ThiS is a small bacterial sulfur-carrier protein of thiamine biosynthesis. The site bound here comprised a patch of its strands, nearby loops and its C-terminal tail, and the binder was an antibody Fv.

Target sequence: MISVNGKNLEPDNYALTAVMAVGGIDPGARGIAVALNDTVVPRGRWADTILSPGDRVEIVKVLQGG

Starting design: VH: QVQLVQSGAEVKKPGSSVKVSCKASGGSLRRAPVSWVRQAPGQGLEWMGWIFPKFEAINYAQKFQGRVIITADESSNTAYMELNSLKSEDTAVYYCAKGKDIDFSSGDEVYDGAFEIWGQGTMVTVSS VL: DIVLTQTPLSLPVSLGDQASISCRSSQSLLDSDGNTYLHWYLQKPGQSPKLLIYKVSNRASGVPDRFSGSGSGTDFTLKISRVEAEDLGVYFCSQVTEDIPLTFGAGTKLELK

Modelled complex:
């Protein structure tokens, strides 16, 4: 079990990009920021990030002017 | 709720720098972008940039790139804006501003640039 | 940059009048997520701006229902059904998009005749 934006999820696939897709978030979309356990996950690391049970993921869209 | 209190007015010479502080109370600056917006006397509003401490992200308006440095100190819950190489046209009131933190329980996931919370403003006068 | 053109720049009124302020964008503000991030602020003399309307038509907390916002694409309107003395000041629209820095309109001064 992991948490995405404060909601519990039992993913079939623990890859970060798969979890994003289940949440309806296109990993290719612009303005997306991701934190894993309060640590930023840069976009270049998304494809290589595998989540573990107990992980907390936060995914937000930030427009240019904030 | 969250309140933003800025440092006092400053008078500066051309070519110098200014650093304005923006201290938050009633909530953390960490969980939403903090923007800086300026207003020259009798003029409109001009966005300068933002910092989002949680995501270690900073964005500057291109006009200010290379002259502005926006930082945050989470331990003091304070954001800073430093403007270098001051010119007379930099005379303005400088505001810090932010929107609400996102409430994920409501499904809200976008920081949309609607500034519900503003500091009181800091007058910076650049005169030769 | 996206230019927001406000008209009129000065709007003289009597208390109780209906007022209408236009904001026109140099390009569509419709985001890929289906939302439009066009906001309105009121700035009274000597004060910070205060958010009135966000995302075209949503009133911010504590904003009276005499304020309404509308529009889509490039054309947006703020209406005040009955102007009160506390409504006087300068009104600004603002926009946010994915790529382009946040910009503001030049302002519309609502003032007594």
């Amino acid at each position: 079990m992991i948490s995405v934006n404060g909601k519990n999820l039992e993913p079939d696939n623990y890859a970060l990009t798969a979890v994003m897709a289940v949440g309806g978030i296109d990993p290719g979309a612009r303005g997306i920021a991701v934190a894993l356990n309060d640590t930023v996950v840069p976009r270049g690391r998304w494809a290589d990030t595998i989540l573990s049970p107990g992980d907390r993921v936060e995914i937000v869209k930030v427009l240019q002017g904030g | 709720q969250v309140q933003l209190v800025q440092s006092g007015a400053e008078v500066k010479k051309p070519g110098s720098s200014v650093k304005v502080s923006c201290k938050a109370s009633g909530g953390s600056l960490r969980r939403a972008p903090v923007s800086w917006v300026r207003q020259a006397p009798g003029q409109g509003l001009e966005w300068m940039g933002w910092i989002f401490p949680k995501f270690e992200a900073i964005n500057y308006a291109q006009k200010f790139q290379g002259r502005v440095i926006i930082t945050a100190d989470e331990s003091s819950n304070t954001a800073y804006m430093e403007l270098n190489s001051l010119k007379s046209e930099d005379t303005a009131v400088y505001y810090c501003a932010k929107g609400k933190d996102i409430d994920f329980s409501s499904g809200d996931e976008v920081y949309d640039g609607a500034f519900e919370i503003w500091g009181q403003g800091t007058m910076v006068t650049v005169s030769s | 940059d996206i230019v927001l053109t406000q008209t009129p720049l000065s709007l003289p009124v009597s208390l109780g009048d209906q007022a209408s302020i236009s904001c026109r964008s140099s390009q569509s503000l419709l985001d890929s997520d289906g939302n439009t991030y066009l906001h309105w602020y009121l700035q009274k003399p000597g004060q910070s701006p205060k958010l009135l309307i966000y995302k075209v038509s949503n009133r911010a907390s504590g904003v009276p229902d005499r304020f309404s916002g509308s529009g889509s694409g490039t054309d947006f309107t703020l209406k005040i059904s009955r102007v009160e003395a506390e409504d006087l000041g300068v009104y600004f629209c603002s926009q946010v998009t994915e790529d382009i820095p946040l910009t503001f309109g030049a302002g519309t001064k609502l003032e007594l005749k």

All structures and binding effects below came from computation, not experiment. Numbering runs sequentially along each chain, and residues not marked heavy-chain or light-chain belong to the target. Each round was compared with the working design, the best so far, and only improvements were carried forward.

## Round 1

Were the binder to take on heavy-chain F104Y and light-chain T97S, the predicted result was a loss of binding. Both positions kept their contacts, the ring against Asn5, Glu58 and Val60 and the light-chain backbone with Gln64. Elsewhere, heavy-chain Trp50 lost a hydrogen bond to Gln64 and heavy-chain Tyr111 left Val60, which may explain the decline.

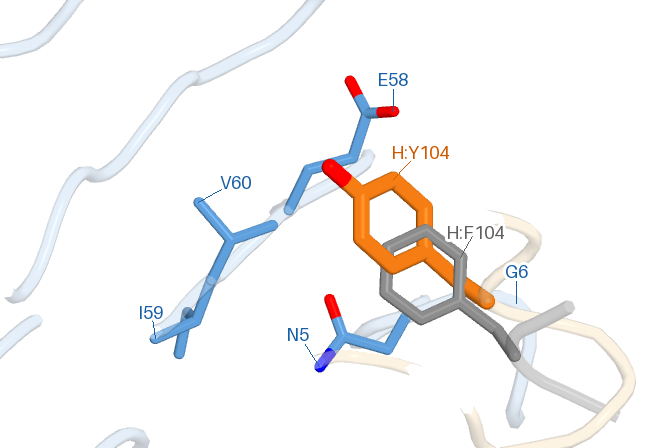
Heavy-chain F104Y beside Asn5, Glu58 and Val60, with the old side chain gray, the new one orange and target residues blue. Here and below, any dashes link polar atoms that lie close in one sampled model; the text follows the consensus of the predictions, so the two can differ.

## Round 2

With heavy-chain F55Y and E109W and light-chain I100S, the modelled hold on the target tightened. Heavy-chain Tyr55 still lay against Ala33, Val34, Ala35 and Val60, and added a hydrogen bond to Glu58. At heavy-chain 109, glutamate had offered only a backbone bond to Lys61; tryptophan kept it and spread over Ile25, Ile32, Ile59, Val60 and Lys61. Covering this largely nonpolar surface probably helped, while light-chain 100 remained peripheral. All three replacements entered the working design.

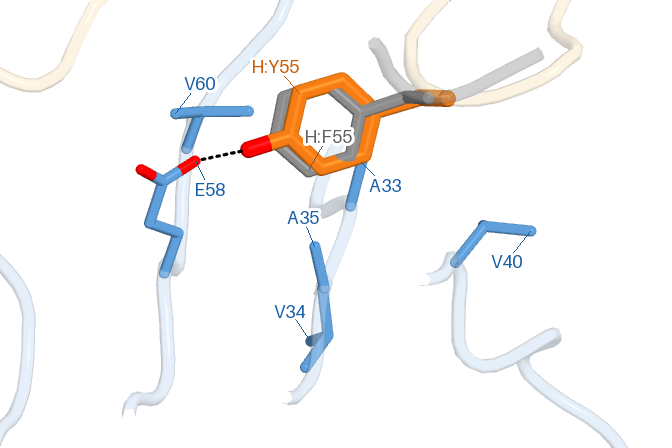
Heavy-chain F55Y beside Ala33, Val34, Ala35, Glu58 and Val60.

## Round 3

When heavy-chain P33L and Y111A were introduced, the computed verdict was little change. Heavy-chain 33 lost its contact with Gly66. Heavy-chain Ala111 gave up the ring's packing against Val60 and Val62 but kept the backbone bond to Lys61, suggesting that the ring was dispensable.

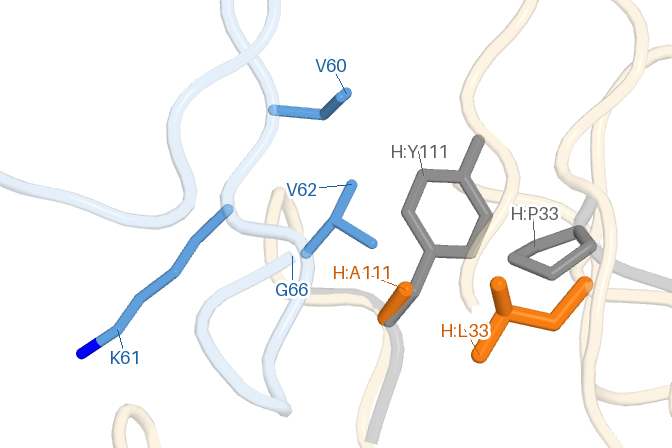
Heavy-chain Y111A and P33L near Val60, Lys61, Val62 and Gly66.

## Round 4

The variant with heavy-chain K54L and V110T was predicted to associate more readily than the working design. Heavy-chain 54, in CDR-H2, traded a salt bridge with Glu58 for packing against Ala35 and Asp38, while heavy-chain Arg31 gained a bridge to Asp38. These gains apparently outweighed the losses, which included heavy-chain 110's contact with Leu63 and heavy-chain Tyr55's bond to Glu58. Both replacements were kept.

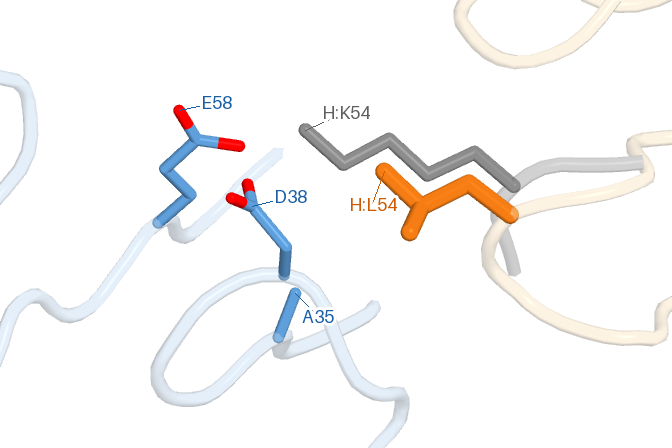
Heavy-chain K54L among Ala35, Asp38 and Glu58.

## Round 5

Taking on heavy-chain P33W and G113S with light-chain S32Q and V96Y brought a large predicted loss of binding. The new aromatic rings both reached Leu63, but the binder shifted and heavy-chain Trp50 lost contacts with Val62, Gln64 and Gly65. The added bulk may have crowded the tail.

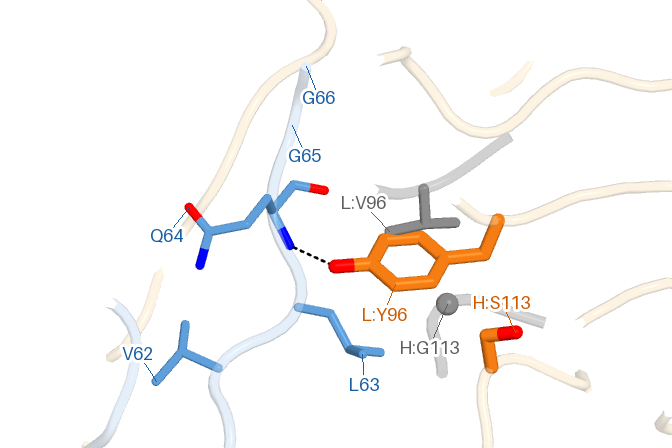
Light-chain V96Y and heavy-chain G113S along Val62 through Gly66.

## Round 6

With heavy-chain R30I, Y55V and D112S, the modelled hold loosened greatly. Heavy-chain Ile30 could not replace arginine's hydrogen bond to the Asp38 backbone, and heavy-chain Val55 reached only Ala33, probably being too short to span the strands. Heavy-chain Trp109 also lost much of its packing.

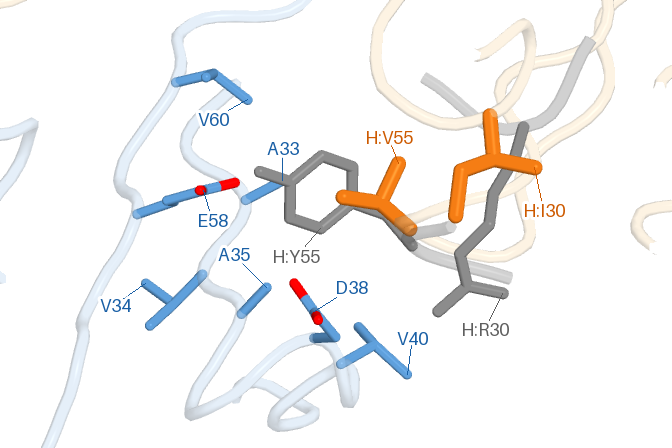
Heavy-chain Y55V and R30I near Ala33, Ala35, Asp38 and Val60.

## Round 7

For heavy-chain L54A and Y55F, the computed verdict was severe impairment. The alanine lost leucine's packing against Ala35 and Asp38. The phenylalanine retained most ring contacts but left Val40, and heavy-chain Trp109 slipped off Ile32 and Val60. The missing leucine bulk, the missing hydroxyl or both could have been responsible.

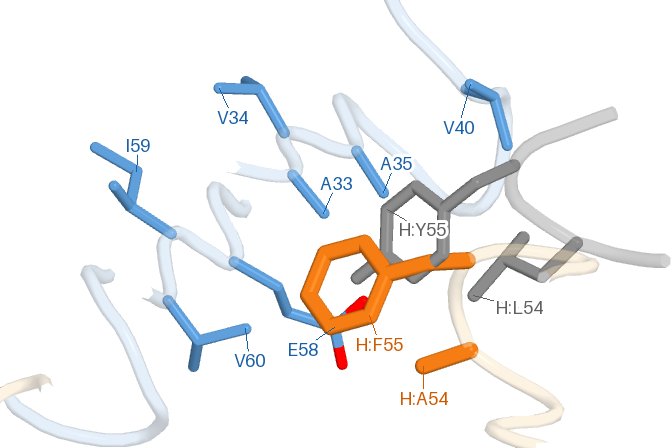
Heavy-chain Y55F and L54A beside Ala35, Val40, Glu58 and Val60.

## Round 8

A variant carrying heavy-chain R30Y and I102A with light-chain D33A and L102W was expected to associate less readily. The first three positions lost target contact, including the hydrogen bond to Asp38 and a salt bridge to Lys61. Light-chain Trp102 added packing against Leu63, but heavy-chain Trp50 left Gly65 and Gly66, perhaps displaced by the larger ring.

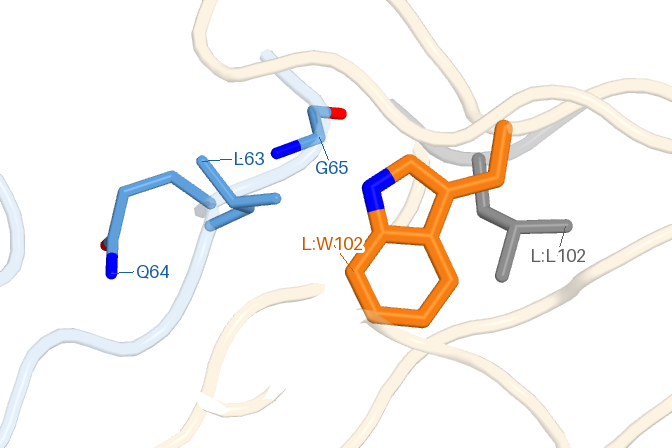
Light-chain L102W beside Leu63, Gln64 and Gly65.

## Round 9

Adopting heavy-chain F115Q and light-chain D33Y left predicted binding about the same. The phenylalanine had only grazed Gly65. More surprisingly, the salt bridges from light-chain Asp31 and Asp33 to Lys61 both disappeared. Such bridges may contribute little when water competes for their charges.

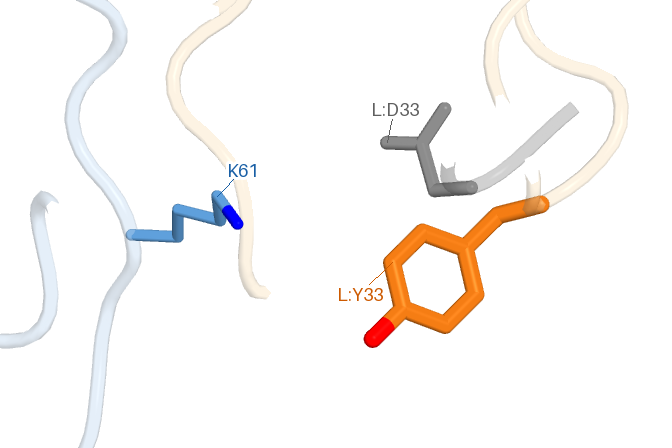
Light-chain D33Y near Lys61.

## Round 10

With heavy-chain Y55T and G113N and light-chain S32D, the modelled hold loosened sharply. Like valine, threonine at heavy-chain 55 reached only Ala33. The binder shifted, and heavy-chain Arg30 and Arg31 lost their bonds to the acidic patch of Asp38 and Glu58. Enlarging heavy-chain Gly113 beside the tail may also have contributed.

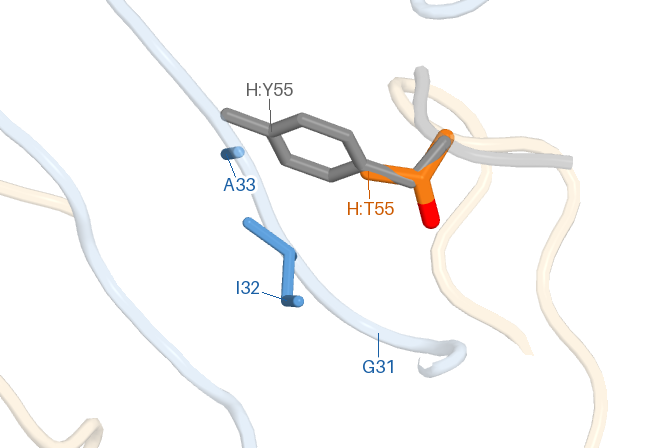
Heavy-chain Y55T near Gly31, Ile32 and Ala33, with the old binder laid onto the new pose.

## Round 11

When heavy-chain D112E and light-chain L102P were introduced, the computed verdict was essentially no change. The glutamate only brushed the tail, as aspartate had. The compact proline kept leucine's contact with Gly65 and added Gln64, so the tail seemed to accommodate it.

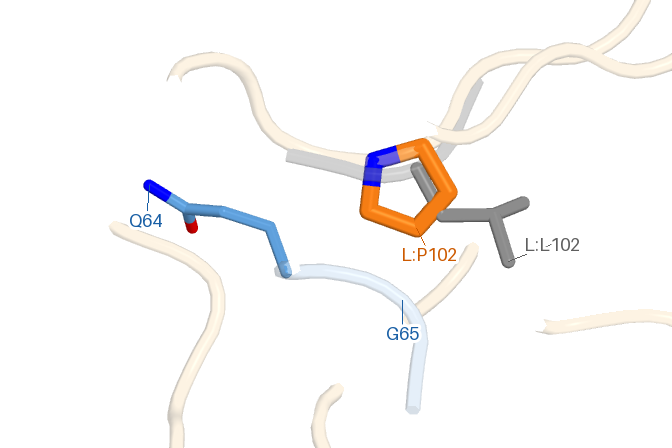
Light-chain L102P beside Gln64 and Gly65.

## Round 12

The variant with heavy-chain N59V and Y111F and light-chain S100M was predicted to associate less readily. Heavy-chain Phe111 preserved tyrosine's contacts, and light-chain 100 stayed marginal. The likeliest cost lay at heavy-chain 59, where nonpolar valine could not reproduce asparagine's hydrogen bonds to the Gln64 backbone and side chain.

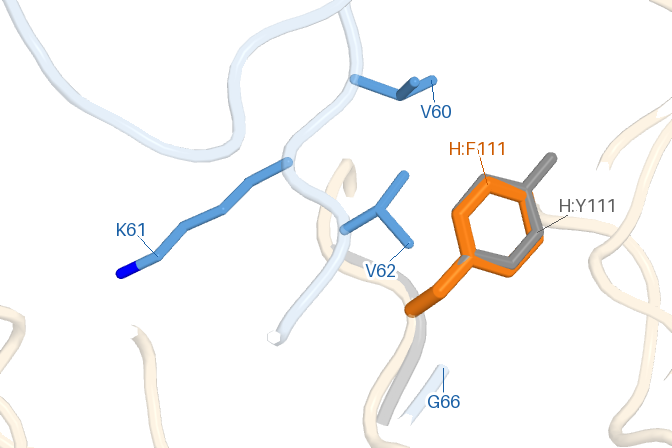
Heavy-chain Y111F beside Val60, Lys61 and Val62.

## Round 13

Taking on heavy-chain L54A, Y55F and Y111A produced a large predicted loss, as the first two had in round 7. Heavy-chain Ala111 kept its backbone bond to Lys61, but packing from heavy-chain 54 vanished again and heavy-chain Arg30 released Asp38. The repetition pointed toward the CDR-H2 pair without separating its members.

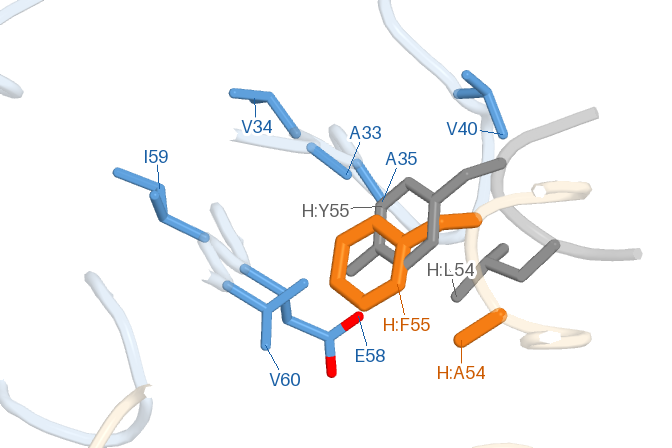
Heavy-chain Y55F and L54A near Ala33, Ala35, Val40 and Glu58.

## Round 14

With heavy-chain Y55F, W109Y and T110N and light-chain E98G, the modelled hold became far looser. Heavy-chain 55 and 110 kept most contacts. Heavy-chain Tyr109, however, packed only against Val60, losing the isoleucines and the Lys61 backbone bond, probably because its smaller ring covered too little. Light-chain Gly98 also surrendered packing and a salt bridge with Lys61.

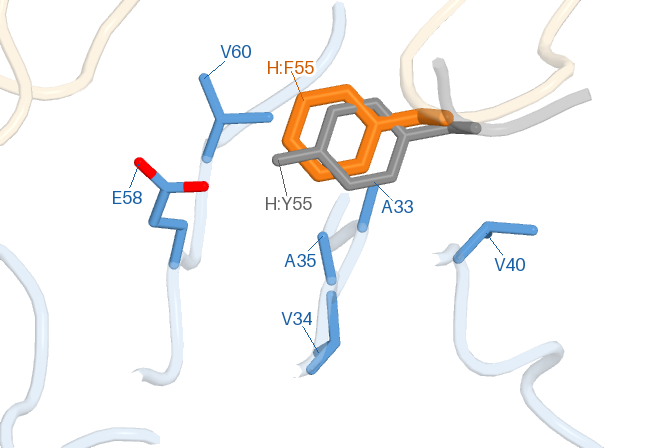
Heavy-chain Y55F beside Ala33, Val34, Ala35 and Val60.

## Round 15

For heavy-chain R30F and Y55V, the computed verdict was major impairment. The phenylalanine merely grazed Asp38, and the valine again contacted only Ala33. This echoed round 6 with heavy-chain Asp112 untouched, suggesting that these two positions could account for that loss too.

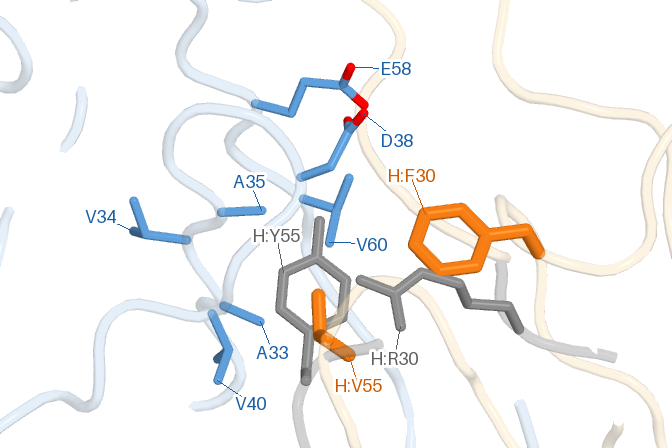
Heavy-chain Y55V and R30F near Ala33, Asp38 and Val60.

## Round 16

A variant with heavy-chain Y55R and light-chain D31Y and T97I was expected to associate far less readily. Heavy-chain Arg55 formed a salt bridge with Glu58 but abandoned Val34, Val40 and Val60, so charge seemed a poor substitute for the ring. Light-chain 31 lost its Lys61 bridge, light-chain 97 lost its Gln64 backbone bond, and the binder shifted.

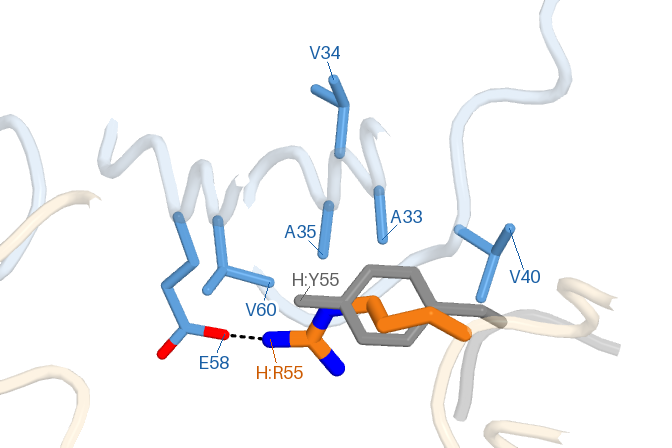
Heavy-chain Y55R beside Ala33, Ala35 and Glu58.

## Round 17

Adopting heavy-chain P33M, Y55W and Y111R led to a steep predicted loss. Heavy-chain Trp55 covered the strands and bonded to the Glu58 backbone, so its contacts did not explain the result. Heavy-chain Met33 left Gly66, and heavy-chain Arg111 lost the Val60 packing and Lys61 backbone bond, perhaps because its charge suited that spot poorly.

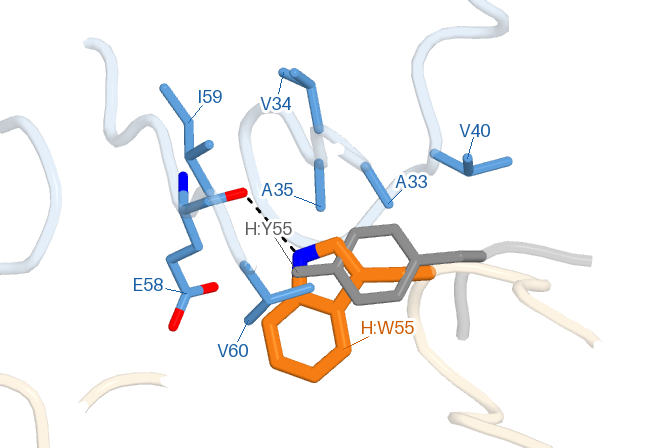
Heavy-chain Y55W beside Ala33, Val34, Ala35, Glu58 and Val60.

## Round 18

With heavy-chain P53L, A57I, Y111L and E116G, the modelled hold tightened. Heavy-chain Ile57 reached Val62, where alanine had made no steady contact, and heavy-chain Leu111 preserved the Val60 packing and Lys61 backbone bond. The other two positions stayed off the target. Heavy-chain Arg30 gained a salt bridge to Asp38, and heavy-chain Tyr55 bonded to the Glu58 backbone. No replacement could be credited alone, and all four were kept.

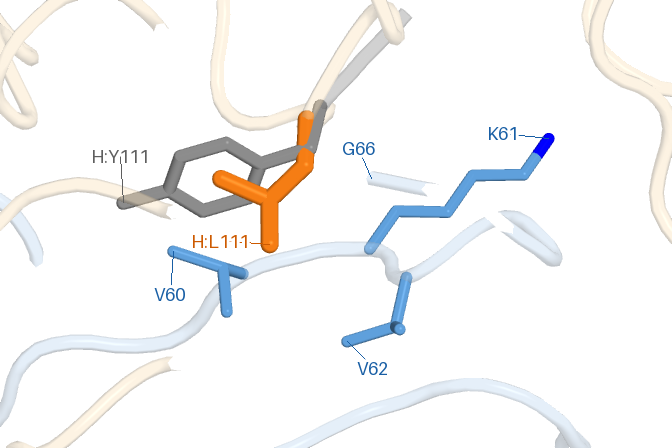
Heavy-chain Y111L beside Val60, Lys61 and Val62.

## The final design

The best design combined rounds 2, 4 and 18, and was predicted to bind far better than the start.

Final sequence: VH: QVQLVQSGAEVKKPGSSVKVSCKASGGSLRRAPVSWVRQAPGQGLEWMGWIFLLYEIINYAQKFQGRVIITADESSNTAYMELNSLKSEDTAVYYCAKGKDIDFSSGDWTLDGAFGIWGQGTMVTVSS VL: DIVLTQTPLSLPVSLGDQASISCRSSQSLLDSDGNTYLHWYLQKPGQSPKLLIYKVSNRASGVPDRFSGSGSGTDFTLKISRVEAEDLGVYFCSQVTEDSPLTFGAGTKLELK

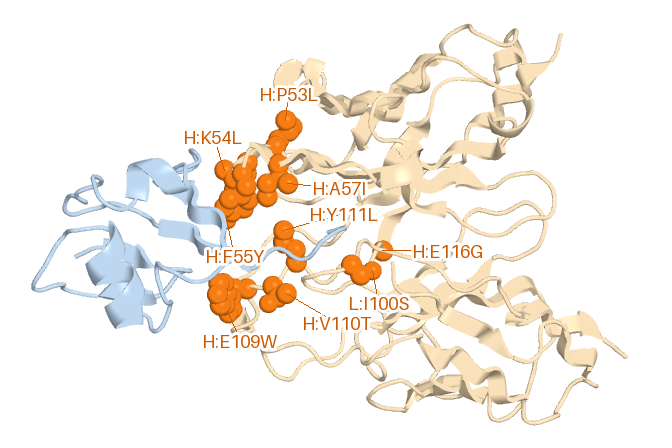
The final complex, with the target pale blue, the binder pale orange and side chains differing from the start as orange spheres.

The predictions favored broad coverage of the target's nonpolar strands: tyrosine at heavy-chain 55 across Ala33 to Ala35 and Val60, and tryptophan at heavy-chain 109 against Ile25, Ile32 and Ile59. Aliphatic side chains at heavy-chain 54, 57 and 111 filled in around them, with heavy-chain 109 and 111 also bonding to the Lys61 backbone. Arginines at heavy-chain 30 and 31 suited the acidic patch, while hydrogen-bond partners for Gln64, heavy-chain Trp50 and a glycine at heavy-chain 113 suited the tail.

The predictions disfavored variants that replaced heavy-chain Tyr55, especially with short side chains that left the strands uncovered, as well as those that shrank heavy-chain 54 or 109, removed heavy-chain Arg30 or crowded the tail. Since replacements always came in groups, these preferences remained inferences about each position.